# Antibody Fv changes against a DUF1499 domain-containing protein

Target, a DUF1499 domain-containing protein from a Planctomycetota bacterium: MGCSTSDSEEHPGLKPVRVPIRRESVFEEAKNLASELPGWRVVRADEREFVIVCERAGGMLAPASTVTIRVEGPEGLPSATVHCSSESRGGLFARDRQNVLEFMTPFRRRVC

Starting Fv, numbered sequentially along each chain: VH: EVQLVESGGGLVQPGGSLRLSCAASGFTFSSYPMTWVRQAPGKGLEWVSVIKILGNTHYADSVKGRFTISRHNSKNTLFLQMNSLRAEDTAVYYCARDSVTSSIAVWGQGTTVTVSS VL: DIQMTQSPSSLSASVGDRVTITCRASQSIYTFLNWYQQKPGKAPKLLIFAASSLQTGAPSRFSGSGSGTDFTLTISSLQPEDFATYYCQQEFNFKLLTFGQGTKLEIK

All structures and binding effects were predicted from computer models, not measured.

## Mutant 1

Heavy-chain Ser103 to Asp and light-chain Glu91 to Gly together fell far below the parent sequence in predicted binding. Glu91 had formed a salt bridge with target Arg109, which Ser103 only grazed. The mutant could not be placed reliably, suggesting that the new carboxylate did not replace the one removed.

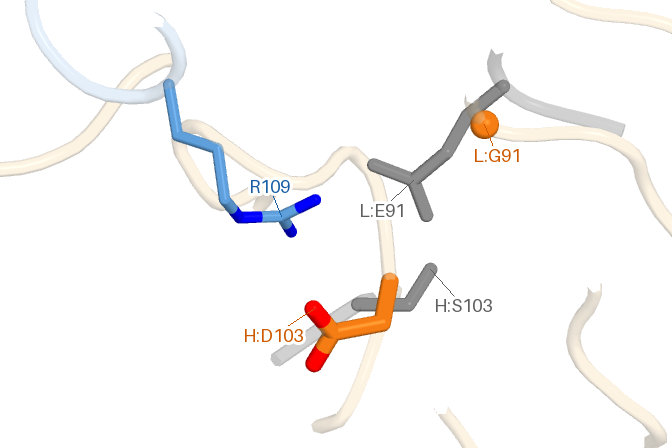
Light-chain Glu91 to Gly and heavy-chain Ser103 to Asp overlaid on the parent pose near target Arg109, with old side chains gray, new ones orange and target residues blue. Only one of the repeated predictions is pictured each time, with dashes for its possible hydrogen bonds; the discussion ignores those that don't recur across predictions.

## Mutant 2

With heavy-chain Lys52 to Trp and Ile104 to Trp, predicted binding weakened sharply. Lys52 had hydrogen-bonded to the target's Arg109 backbone and lain against Arg110, Val111 and Cys112; Ile104 hardly reached Arg109. No dependable pose emerged, perhaps because the indoles were too bulky or the lysine's bond was lost.

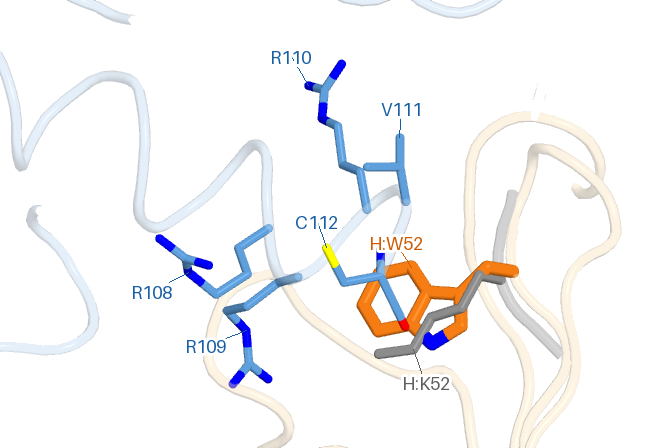
Heavy-chain Lys52 to Trp overlaid on the parent pose, with target Arg108 through Cys112.

## Mutant 3

Engineered into the parent sequence, heavy-chain His58 to Val and light-chain Phe32 to Val greatly loosened modelled binding. His58 had hydrogen-bonded to the backbone of target Cys112, and Phe32 had rested on target Pro12. Valine's short, nonpolar side chain probably served neither role, although the new pose was uncertain.

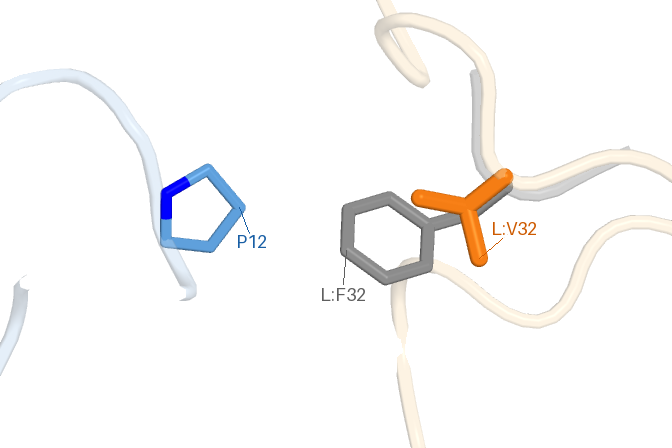
Light-chain Phe32 to Val overlaid on the parent pose, with target Pro12.

## Mutant 4

Heavy-chain Ser99 to Tyr with light-chain Tyr30 to Asp was predicted to underperform the parent sequence by a wide margin. Tyr30 had hydrogen-bonded to the target's Glu10 backbone and covered His11 and Pro12; Ser99 only brushed target Arg109. The pose was unresolved, but trading a ring for a negative charge near Glu10 may have contributed.

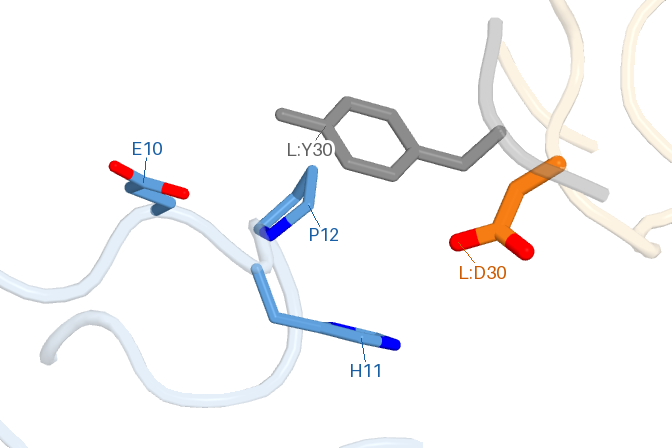
Light-chain Tyr30 to Asp, with target Glu10, His11 and Pro12.

## Mutant 5

With heavy-chain Asn56 to Asp, computed binding dropped steeply. Asn56 had made only glancing contact with target Pro20, Val111 and Cys112, and the mutant had no trustworthy pose. Those contacts did not explain so large a loss, though aspartate adds charge and removes a hydrogen-bond donor.

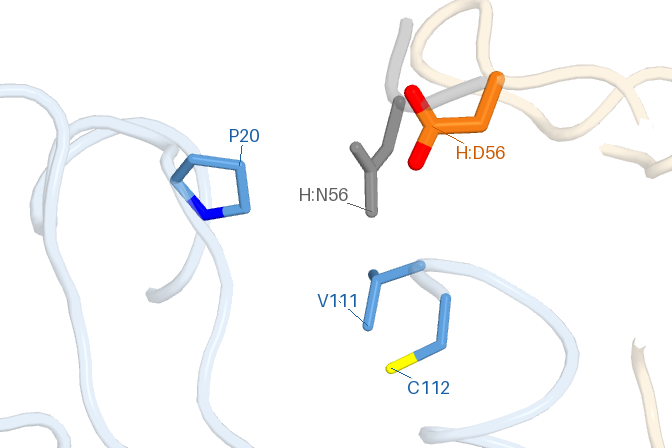
Heavy-chain Asn56 to Asp, with target Pro20, Val111 and Cys112.

## Mutant 6

Introduced together, heavy-chain Ser103 to Glu and light-chain Glu91 to Asn loosened predicted binding. Neutral asparagine could not keep Glu91's salt bridge to target Arg109, and the complex was not modelled reliably. Again, an acid at the marginal heavy-chain position 103 appeared unable to compensate.

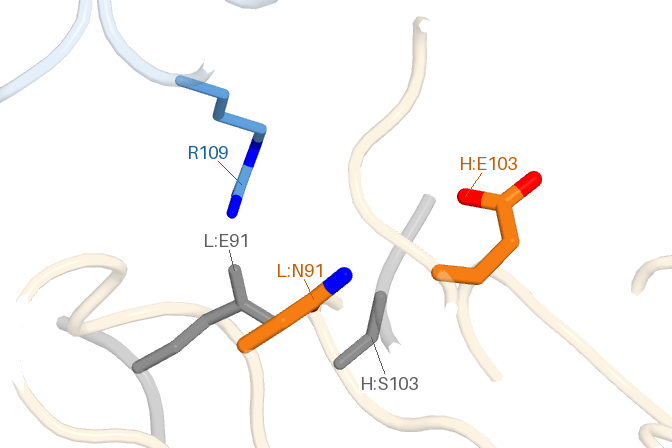
Light-chain Glu91 to Asn and heavy-chain Ser103 to Glu, with target Arg109.

## Mutant 7

Heavy-chain Ser99 to Lys trailed the parent sequence badly in predicted binding. The serine had scarcely touched target Arg109, and the mutant found no convincing pose. A long, positive side chain may have crowded this spot or repelled the arginine.

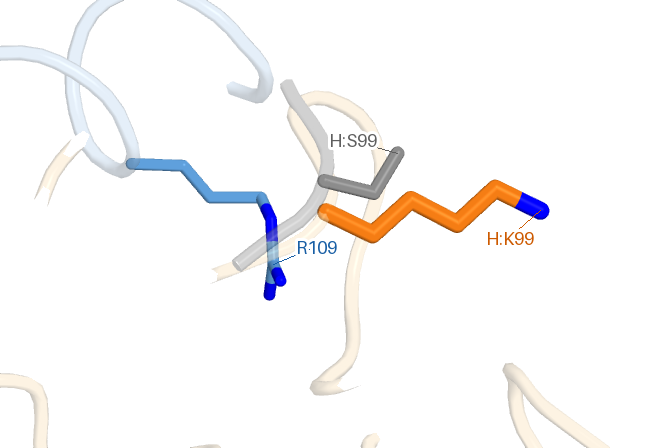
Heavy-chain Ser99 to Lys overlaid on the parent pose, with target Arg109.

## Mutant 8

With heavy-chain Ile53 to Trp and His58 to Trp, modelled binding was much weaker. Ile53 had packed against target Glu29 and Arg110, sharing a backbone-to-backbone hydrogen bond with the latter, while His58 bonded to target Cys112. The pose became uncertain; two large rings possibly disrupted the close approach of CDR-H2.

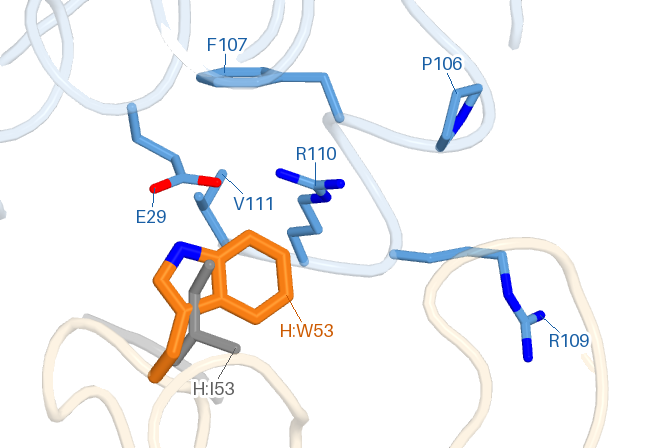
Heavy-chain Ile53 to Trp overlaid on the parent pose, with target residues including Glu29, Arg110 and Val111.

## Mutant 9

Built into the parent sequence, light-chain Phe32 to Tyr and Phe92 to His tightened predicted binding. Both positions kept their contact with target Pro12, and Tyr32 also reached target His11 and Thr105. Elsewhere, heavy-chain Leu54 gained target Glu29. More polar rings plausibly suited the proline's polar surroundings, though neither change was tested alone. Both were carried forward.

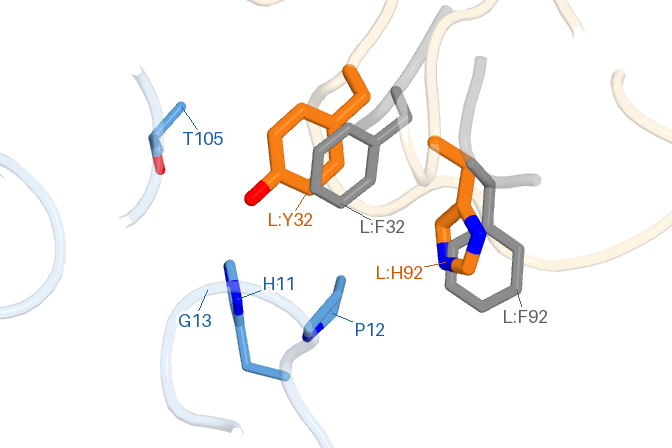
Light-chain Phe32 to Tyr and Phe92 to His, with target His11, Pro12, Gly13 and Thr105.

## Mutant 10

Heavy-chain Pro33 to Glu with Lys52 to Trp was computed to bind far less well than the parent sequence. Both original residues had lain against target Arg110, and Lys52 had bonded to the neighbouring Arg109 backbone. No reliable pose remained. Trp52 had now appeared in two large losses, but never by itself.

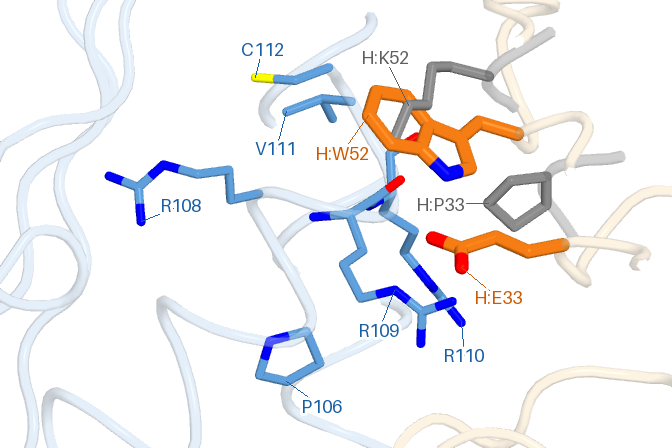
Heavy-chain Lys52 to Trp and Pro33 to Glu, with target Pro106 and Arg108 through Cys112.

## Mutant 11

With heavy-chain Asn56 to Tyr, predicted binding weakened greatly. In the current parent sequence, Asn56 hydrogen-bonded to the backbone of target Val111; tyrosine leaned on target Pro20 instead. Heavy-chain Leu54 lost target Val26, while light-chain Glu91 gained packing against target Arg109. Together with mutant 5, this suggested that position 56 suited a small, neutral hydrogen-bond donor.

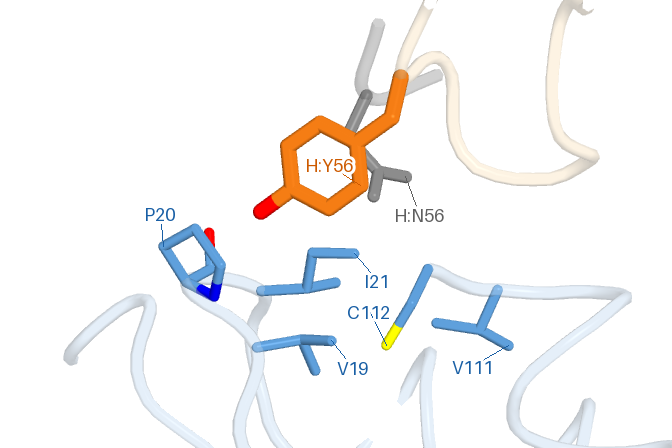
Heavy-chain Asn56 to Tyr, with target Val19 through Ile21, Val111 and Cys112.

## Mutant 12

Engineered into the parent sequence, heavy-chain Ser102 to Thr and light-chain Phe94 to Leu strengthened modelled binding. Ser102 had only skimmed target Arg109, whereas the Thr102 backbone hydrogen-bonded to it. Leu94 kept the phenylalanine's contact with target Arg108 but not Arg109. The light-chain His92 backbone gained a bond to Arg108, and heavy-chain Leu54 lost target Glu29. Since both new bonds used the antibody's backbone, the pair may have helped by repositioning the loops. Both changes were kept.

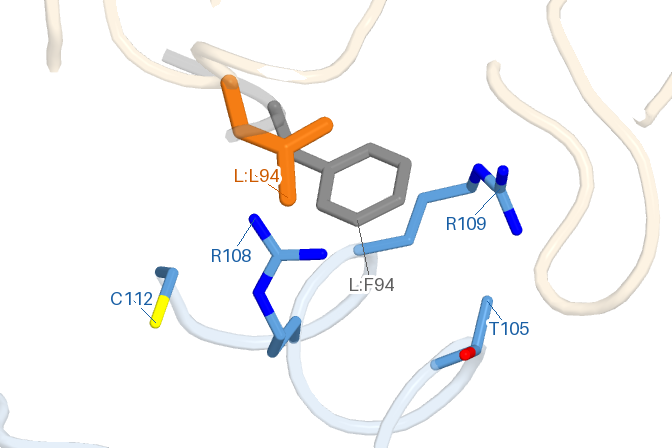
Light-chain Phe94 to Leu, with target Thr105, Arg108, Arg109 and Cys112.

## Mutant 13

Heavy-chain Lys52 to Gln and Ser99 to Gly fell far short of the parent sequence in predicted binding. Gln52 retained only target Cys112, losing the Arg109 backbone bond and the packing against Arg110 and Val111. Gly99 made no consistent contact. Heavy-chain Thr101 gained a backbone bond to target Arg109, but heavy-chain Ile53 lost its bond to Arg110, and heavy-chain Asn56 and Asp98 lost packing. Lys52 may have organised its neighbours, although glycine's flexibility could also have mattered.

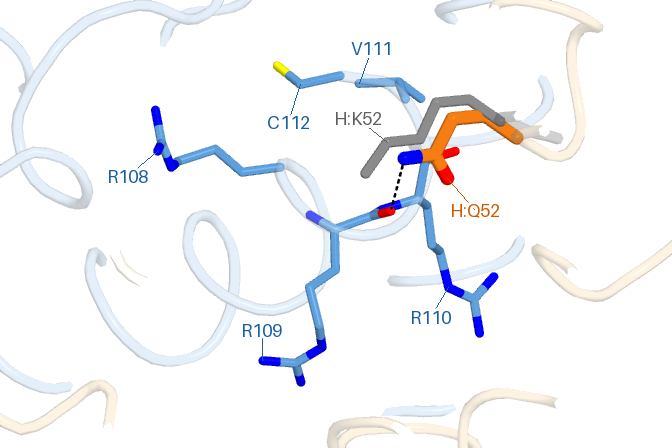
Heavy-chain Lys52 to Gln, with target Arg108 through Cys112.

## Mutant 14

With heavy-chain Leu54 to Phe, predicted binding improved greatly. Leucine had contacted target Ile21, Ser25, Val26 and Val111; phenylalanine kept these and added Val19 and Glu29. The larger ring probably filled this mostly hydrophobic patch better. Packing also shifted elsewhere: among other differences, heavy-chain Ile53 gained target Val111, heavy-chain Val100 moved from target Arg110 to Glu36, and light-chain Leu94 reached target Arg109. The change was carried forward.

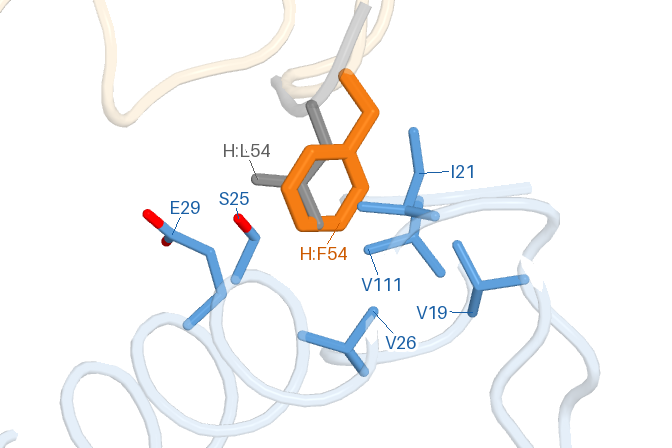
Heavy-chain Leu54 to Phe, with target Val19, Ile21, Ser25, Val26, Glu29 and Val111.

## Mutant 15

Added to the parent sequence, heavy-chain Asn56 to Asp and light-chain Tyr32 to Leu loosened computed binding. Asp56 lost the hydrogen bond to the target's Val111 backbone. Leu32 touched target Pro12 but gave up tyrosine's packing against His11 and Thr105 and its bond to Thr105. New contacts from heavy-chain Thr101 to target Pro38 and light-chain Tyr30 to target Glu10 apparently did not offset these losses.

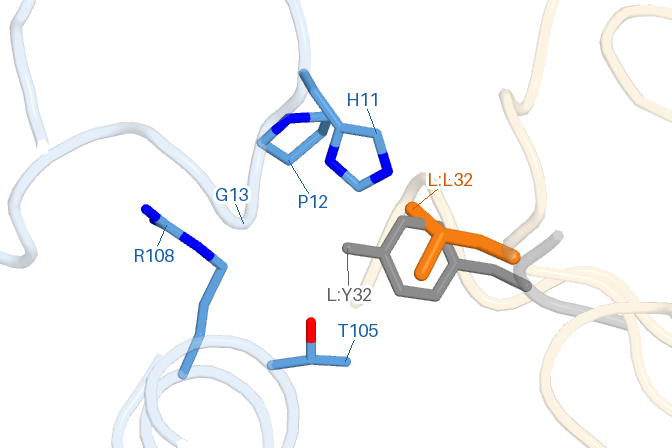
Light-chain Tyr32 to Leu, with target His11, Pro12, Gly13, Thr105 and Arg108.

## What the predictions favored

The best design was mutant 14, predicted to bind far better than the start. It carried heavy-chain Phe54 and Thr102 with light-chain Tyr32, His92 and Leu94.

Final sequence: VH: EVQLVESGGGLVQPGGSLRLSCAASGFTFSSYPMTWVRQAPGKGLEWVSVIKIFGNTHYADSVKGRFTISRHNSKNTLFLQMNSLRAEDTAVYYCARDSVTTSIAVWGQGTTVTVSS VL: DIQMTQSPSSLSASVGDRVTITCRASQSIYTYLNWYQQKPGKAPKLLIFAASSLQTGAPSRFSGSGSGTDFTLTISSLQPEDFATYYCQQEHNLKLLTFGQGTKLEIK

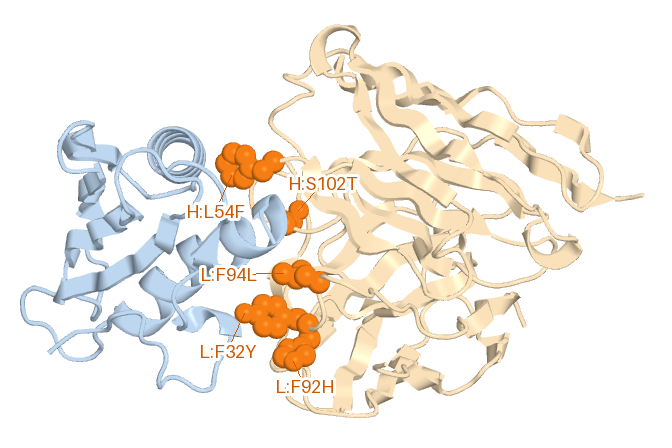
The final complex, with the target pale blue, the antibody pale orange and side chains that differ from the start as orange spheres.

The predictions favored a binder centred on target Arg108 through Cys112. Acids at heavy-chain 98 and light-chain 91 paired with Arg109, while heavy-chain Lys52, Asn56, His58 and the Ile53 backbone hydrogen-bonded to the target's backbone.

The clearest single gain came from a hydrophobic ring at heavy-chain 54. Light-chain Tyr30 and Tyr32 covered the area around target His11. Light-chain Tyr32 with His92, and heavy-chain Thr102 with light-chain Leu94, were favored as pairs.

The models disfavored Asp or Tyr at heavy-chain 56 and Lys at heavy-chain 99. On the evidence of paired changes only, they also argued against tryptophan at heavy-chain 52, 53 or 58, removing the light-chain Glu91 charge, and losing the rings at light-chain 30 and 32.